# Tuning an antibody Fv against a Shewanella UPF0033 protein

The starting design is an antibody Fv resting against the helices and loops of a UPF0033 domain-containing protein from Shewanella.

Target: MNMKTVDARGLSCPTPVVLTMQALEVAQDFKVLVDNPVALERITRMLKDKHNIVPSIENEGDDIIIHVQ

Starting design: VH: QVQLVQSGAEVKKPGASVKVSCRASGYTFKYGVASWVRQAPGQGLEWMGWILPEIDDTDYSQKLQGRVTMTTDTSTNTVYMELRTLQSDDTAVYYCARILYDSFDTNGGGVMQVWGQGTTVTVSS VL: DVVMTQSPLSLPVTLGQPASISCRSSQSLLNSKGGNGLNWFQQGPGQSPRRLIYKASDRASGVPDRFSGSGSGTDFTLKISRVEAEDVGVYYCMQDLQEDPTFGGGTKVEIK

Computed backbone of the complex, before any changes:
Amino acid sequence: MNMKTVDARGLSCPTPVVLTMQALEVAQDFKVLVDNPVALERITRMLKDKHNIVPSIENEGDDIIIHVQ
Amino acid sequence: QVQLVQSGAEVKKPGASVKVSCRASGYTFKYGVASWVRQAPGQGLEWMGWILPEIDDTDYSQKLQGRVTMTTDTSTNTVYMELRTLQSDDTAVYYCARILYDSFDTNGGGVMQVWGQGTTVTVSS
Amino acid sequence: DVVMTQSPLSLPVTLGQPASISCRSSQSLLNSKGGNGLNWFQQGPGQSPRRLIYKASDRASGVPDRFSGSGSGTDFTLKISRVEAEDVGVYYCMQDLQEDPTFGGGTKVEIK
């Protein structure tokens, strides 16, 4: 399974968070695509609070790219 | 097979609290999102909130914010919904529902959705 | 809140005939990738709800292919190509894209 990109665009919470959690179990370096600020906030909070990860955030048009390392 | 079993019916007075349990069997608790939905007599469905049990993350409906709390007990594979300061218009059947995610499903919506049998809560003087 | 309006409120049908239920949203349910945050649920008499359709047109697991969803933006339709006795009950649309999720008022399907 290739976990380099998790495409969670068009999904309402909490699904983007769940998909990110699943990716963390099988990959150390991946990105998550979201298209709304609520998903961004919840994913970044989960990464920081539960995994001590501070992701880098990139905007690409209407998309938000969350880089998890 | 996945089953959700809820606690039994409750009769409460205004101002009291109720705590409804929802126990799951047949899947790992780790990937289950528990949602709560209620239905007043003769009326439609109303979303109350969700809890993601693995990390205790919650989101509550704005209408109920401040009065509802959802918690988990992972040792018994159970989620709880507590509604405080009950009023007569909180009389309803309360349902738990879970969406179980396939660990390879990147679309997030196509896996089994299971509902509990419902718990009737009656609030009367 | 996003208001979901269903029509008709009551739908008597003949076994074996098609049925069609309409749902309108007060706001667009179209996301940035062209998908729709629209779901359909069925609640049989005395039963818990079950999800039939998500993303406006995708059938949930175990749902017969006589159920289909269509529509985009603010106008959506659930169709049952051949109504069976087990299809009686109340059908609800629900949006889960905007603000708190909200349900339509329901459409009662019954056999005449």
């Amino acid at each position: 399974m290739n976990m380099k990109t998790v495409d969670a665009r068009g999904l309402s919470c909490p699904t983007p968070v769940v998909l990110t959690m699943q990716a963390l179990e099988v990959a150390q370096d991946f990105k998550v695509l979201v298209d709304n600020p609520v998903a961004l906030e919840r994913i970044t909070r989960m990464l920081k609070d539960k995994h001590n990860i501070v992701p880098s955030i990139e905007n690409e048009g209407d998309d938000i790219i969350i880089h998890v390392q | 097979q996945v089953q959700l079993v809820q606690s039994g019916a409750e009769v409460k007075k205004p101002g009291a609290s109720v705590k409804v349990s929802c126990r799951a069997s047949g899947y790992t608790f780790k990937y289950g999102v528990a949602s709560w939905v209620r239905q007043a007599p003769g009326q439609g469905l109303e979303w109350m909130g969700w809890i993601l049990p693995e990390i205790d993350d919650t989101d509550y409906s704005q209408k109920l914010q401040g009065r509802v709390t959802m918690t988990t007990d992972t040792s018994t594979n159970t989620v709880y919904m507590e509604l405080r300061t009950l009023q007569s218009d909180d009389t309803a059947v309360y349902y738990c529902a879970r969406i179980l995610y396939d660990s390879f499903d990147t679309n997030g919506g196509g896996v089994m959705q299971v509902w509990g049998q419902g718990t009737t809560v009656t609030v009367s003087s | 809140d996003v208001v979901m309006t269903q029509s008709p409120l009551s739908l008597p049908v003949t076994l074996g005939q098609p049925a069609s239920i309409s749902c309108r949203s007060s706001q667009s349910l179209l996301n940035s990738k062209g998908g729709n945050g629209l779901n359909w649920f069925q609640q049989g008499p005395g039963q818990s709800p079950r999800r039939l359709i998500y993303k406006a047109s995708d059938r949930a697991s175990g749902v017969p292919d006589r159920f289909s969803g269509s529509g985009s933006g603010t106008d959506f339709t659930l169709k049952i190509s051949r109504v069976e006795a087990e299809d009686v009950g109340v059908y609800y649309c629900m949006q889960d894209l905007q603000e708190d999720p909200t349900f339509g008022g329901g459409t009662k399907v019954e056999i005449k």

Numbering is sequential along each chain; binder residues carry VH or VL, and unprefixed residues are the target's. CDR-H2 covers nonpolar P14, V17, V18 and M21 and pairs its aspartates with R42 and R45. CDR-H1 reaches E25, CDR-H3 meets T15 and Q22, and VL holds the loop around G10. All structures and outcomes are computed, not measured, with each effect judged by comparing predicted interfaces.

## 1. What does VH W50V + VH E54S do?

Predicted affinity decreases sharply. In CDR-H2, VH W50 lies against C13, P14 and R42, and VH E54 against M21. The mutant cannot be placed reliably, perhaps because the smaller side chains leave that surface uncovered.

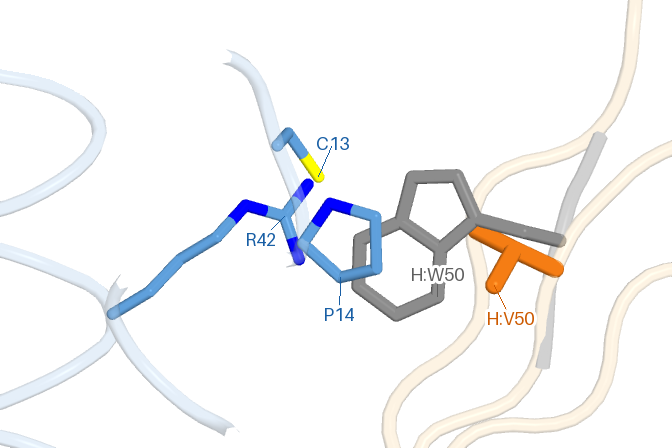
VH W50V near C13, P14 and R42, with the old side chain gray, the new orange and target residues blue. Dashes in these pictures mark polar contacts in a single prediction; the text follows the consensus of the predictions, so the two can differ.

## 2. How does VH F104Q + VL Q98S fare?

Predicted affinity increases, making this the running best. Neither position, in CDR-H3 and CDR-L3 respectively, keeps a contact with the target before or after. VH L52 trades M21 for P14, but the contacts offer no clear explanation.

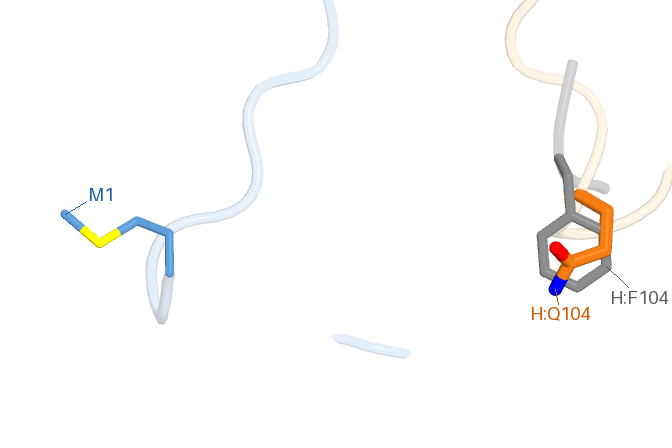
VH F104Q with target M1.

## 3. What follows from VH Y31R + VH L52G + VH D102S?

A large decrease in predicted affinity follows, and the binding position becomes uncertain. Previously, VH Y31 lies along M21, Q22 and E25, VH L52 covers P14 and V17, and VH D102's backbone hydrogen-bonds to Q22. Glycine may leave a hydrophobic gap, though any of the changes could contribute.

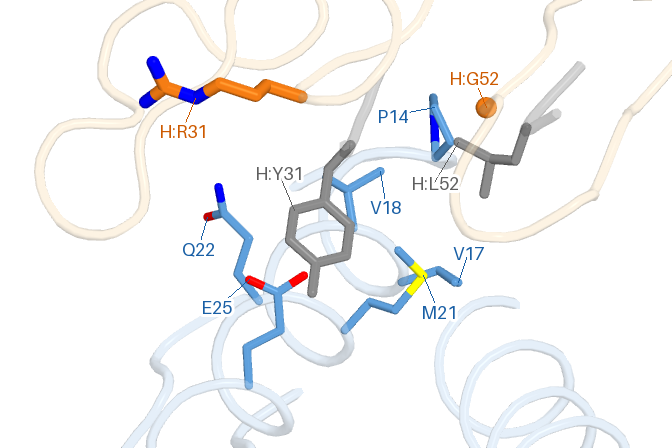
VH Y31R + VH L52G with target P14, V17, M21, Q22 and E25.

## 4. What about VH E54K + VL E99D?

Predicted affinity decreases. VH K54 exchanges packing against M21 for a salt bridge with E25. In CDR-L3, VL E99 grazes C13 and V38, while the shorter aspartate grazes only V38. An attractive charge pair is apparently not enough here.

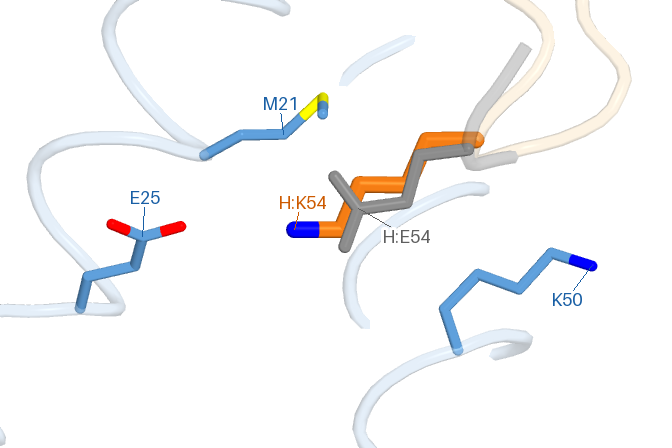
VH E54K with target M21, E25 and K50.

## 5. Where does VH Y101V + VL D96Y lead?

It leads to lower predicted affinity. VH Y101 rests on V18, whereas valine seems too short to stay in touch. The backbone hydrogen bond from VL position 96 to S12 survives. Elsewhere, VH T58 and VH D59 lose polar links to R42, as does VL N31 to G10.

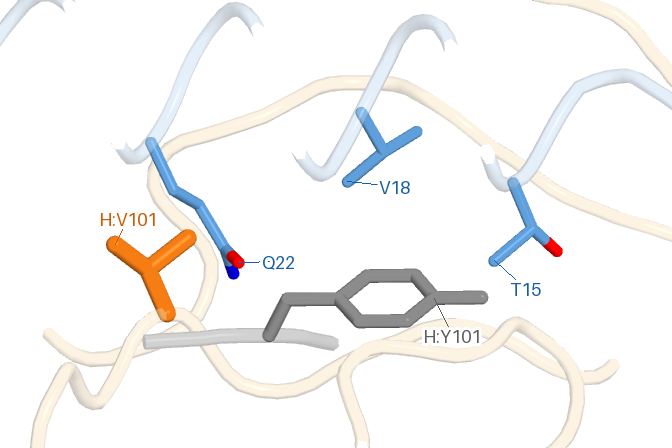
VH Y101V with target T15, V18 and Q22.

## 6. How does VH D102S + VL N31G + VL S32V compare?

This mutant decreases predicted affinity. Hydrogen bonds disappear from VH D102's backbone to Q22, from VL N31 to G10's backbone, and from VL S32 to D35. Glycine and valine lack polar side chains, which probably loosens CDR-L1; VL K33 also loses its salt bridge to D7.

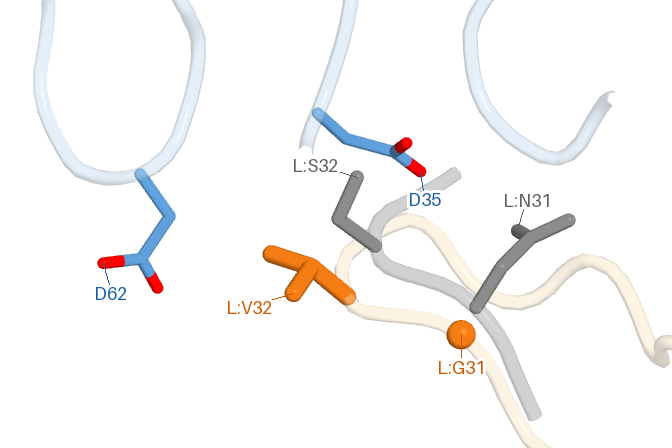
VL N31G + VL S32V with target D35 and D62, the old binder overlaid on the new pose.

## 7. What happens with VH D59V + VH Y101R?

Predicted affinity falls steeply. Uncharged valine cannot keep VH D59's salt bridge to R42. VH R101 leaves V18 to pair with E25, which loses VH K30 as a partner. The new bridge may therefore merely replace an old one.

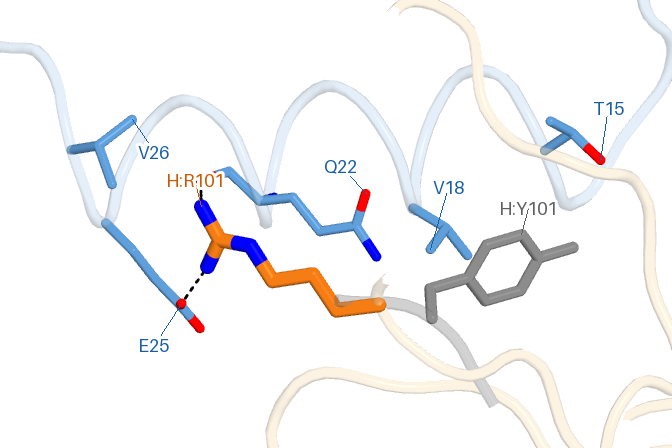
VH Y101R with target T15, V18, Q22 and E25.

## 8. What is the effect of VH V33A + VH E54I?

The effect is a large decrease in predicted affinity. Alanine keeps valine's contact with P14, and VH I54 reaches M46 and K50 besides M21. However, VH Y31 comes away from M21 and Q22, and VH K30's bridge to E25 breaks. The added packing may come at the expense of CDR-H1's fit.

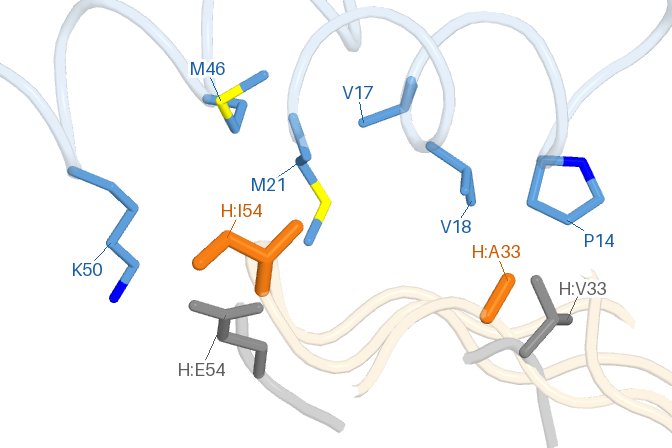
VH V33A + VH E54I with target P14, M21, M46 and K50.

## 9. How does VH V33M + VH Y101I turn out?

Predicted affinity drops greatly, and no dependable arrangement emerges. In the running best, VH V33 sits on P14 and VH Y101 on V18. The longer methionine may crowd the proline, while isoleucine lacks tyrosine's reach.

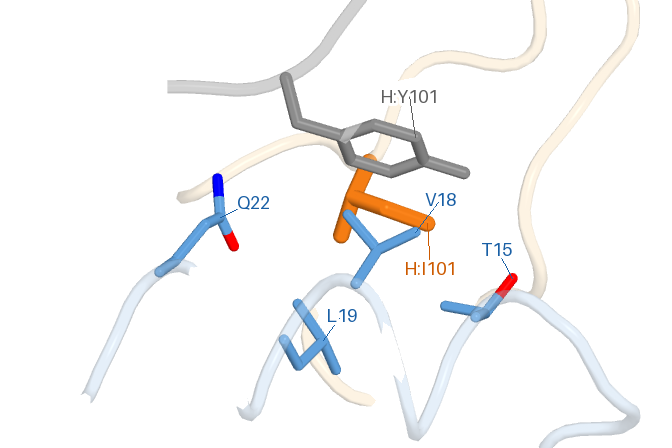
VH Y101I overlaid on the earlier design's pose, with target T15, V18, L19 and Q22.

## 10. What comes of VH E54K + VL G37R + VL E99D?

Predicted affinity increases, and all three changes enter the running best. VH K54 keeps the M21 contact while bridging to E25. VL D99 settles against C13 and hydrogen-bonds to its backbone, where glutamate only brushed it. In CDR-L1, VL R37 skims G10 and L11, where glycine had no lasting contact.

Only VL G37R separates this from mutant 4, so it makes the difference in this combination. Its contacts are so light that it may act by positioning neighboring loops.

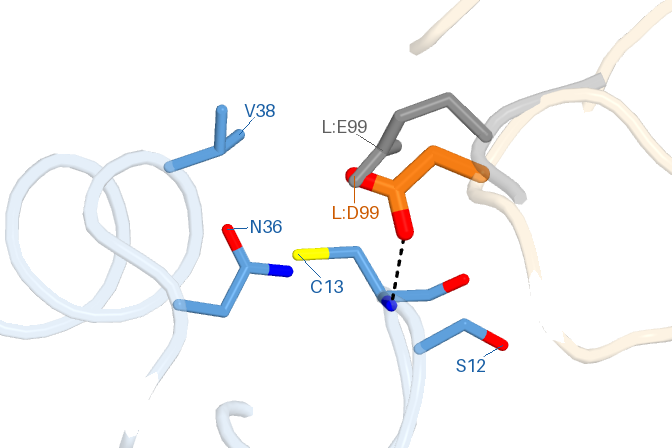
VL E99D with target S12, C13, N36 and V38.

## 11. What does VH D59A + VL S32N + VL D99Y bring?

It brings a steep decrease in predicted affinity, with no trustworthy placement. The original residues tie VH D59 to R42, VL S32 to G10 and D35, and VL D99 to C13. Alanine removes a charge, and the larger replacements may not fit those close hydrogen bonds.

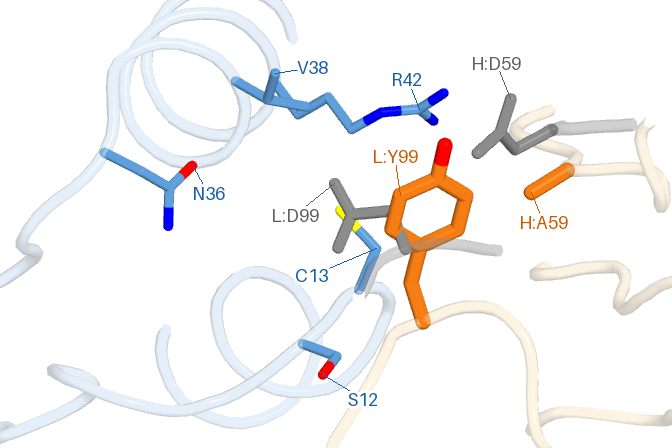
VH D59A + VL D99Y with target S12, C13, V38 and R42.

## 12. How does the design respond to VH K30M + VH W50S?

Its predicted affinity decreases greatly. Methionine gives up VH K30's salt bridge to E25. Serine only brushes P14, where tryptophan spans C13, P14 and R42, and VH T58 and VH D59 lose contacts with R42 too. Together with mutant 1, this suggests the broad ring supports CDR-H2's hold.

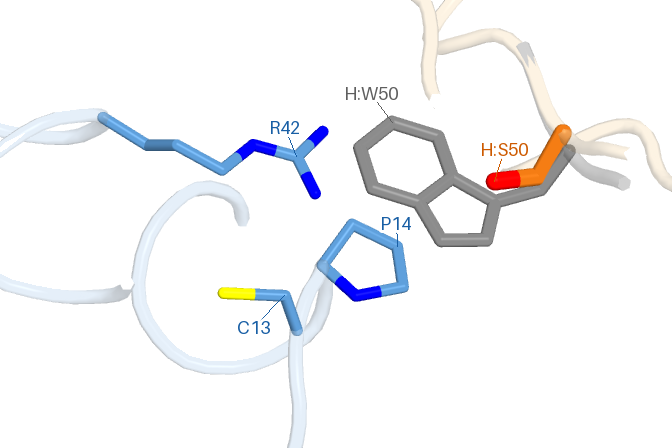
VH W50S with target C13, P14 and R42.

## 13. What about VL K33R + VL L97I?

Predicted affinity is essentially unchanged, so the running best stays. Arginine preserves lysine's salt bridge to D7 and adds packing there, but remains beside the similarly charged R9. Either side chain at VL position 97 just skims S12.

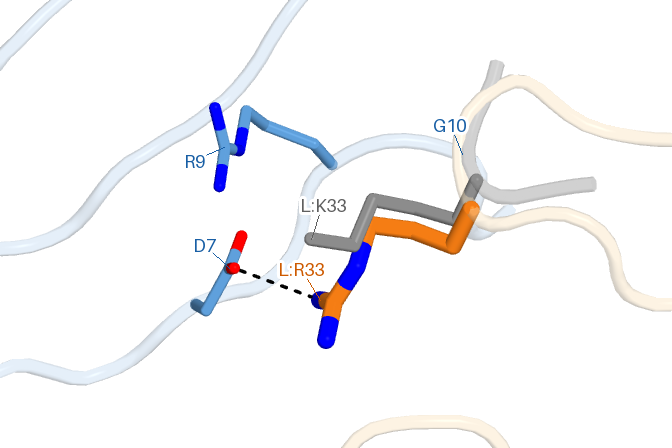
VL K33R with target D7, R9 and G10.

## 14. Where does VH Y31I + VL D100E lead?

Predicted affinity increases, giving a new running best. Isoleucine keeps tyrosine's packing along M21, Q22 and E25 without its hydrogen bond, and VL position 100 stays off the target. VH I55 gains a backbone hydrogen bond to K50, while VH K30 parts from E25 and VH L52 from V18. These mixed shifts do not reveal which change helps.

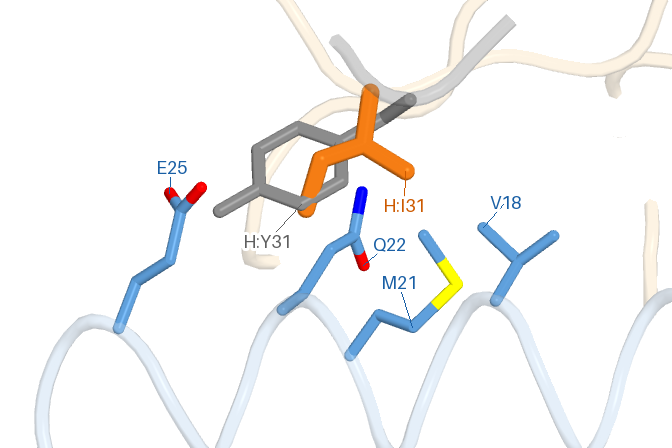
VH Y31I with target V18, M21, Q22 and E25.

## 15. How does VH K30L + VH Q104S fare?

Predicted affinity holds about level, and neither change is kept. Neither position engages the target consistently before or after, which may explain the tolerance.

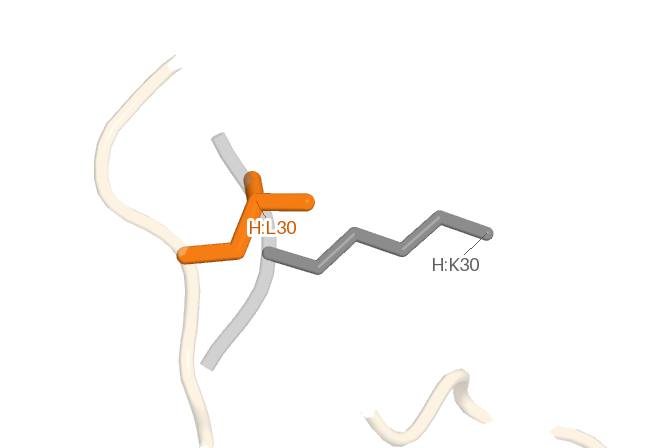
VH K30L, with no target residue near enough to draw.

## What this target wants

The best design overall is mutant 14, with predicted affinity far above the start. It carries VH Y31I + VH E54K + VH F104Q and VL G37R + VL Q98S + VL E99D + VL D100E.

Final design: VH: QVQLVQSGAEVKKPGASVKVSCRASGYTFKIGVASWVRQAPGQGLEWMGWILPKIDDTDYSQKLQGRVTMTTDTSTNTVYMELRTLQSDDTAVYYCARILYDSQDTNGGGVMQVWGQGTTVTVSS VL: DVVMTQSPLSLPVTLGQPASISCRSSQSLLNSKGGNRLNWFQQGPGQSPRRLIYKASDRASGVPDRFSGSGSGTDFTLKISRVEAEDVGVYYCMQDLSDEPTFGGGTKVEIK

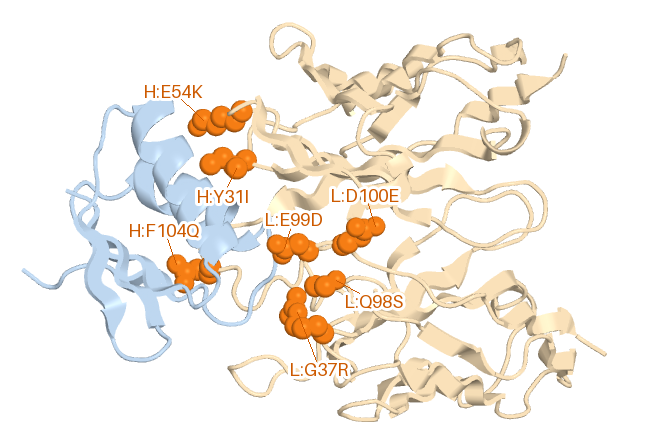
The final complex, with the target pale blue, the binder pale orange and changed side chains as orange spheres.

The predictions favor nonpolar cover from P14 to M21: aromatic VH W50 and VH Y101, compact VH V33, and aliphatic VH I31, VH L52 and VH I55. Around it they favor complementary charges, with VH D57 and VH D59 facing the R42 and R45 patch and a basic residue at VL position 33 facing D7. Short polar side chains at VL N31, VL S32 and VL D99 suit the target's loops. VH K54 and VL D99 are favored together only alongside VL R37.

The predictions argue against shrinking the central hydrophobic residues, neutralizing VH D59 or stripping CDR-L1 of its hydrogen bonds, though these changes are only seen in combinations. A new salt bridge or extra packing is best judged by what happens across the whole interface.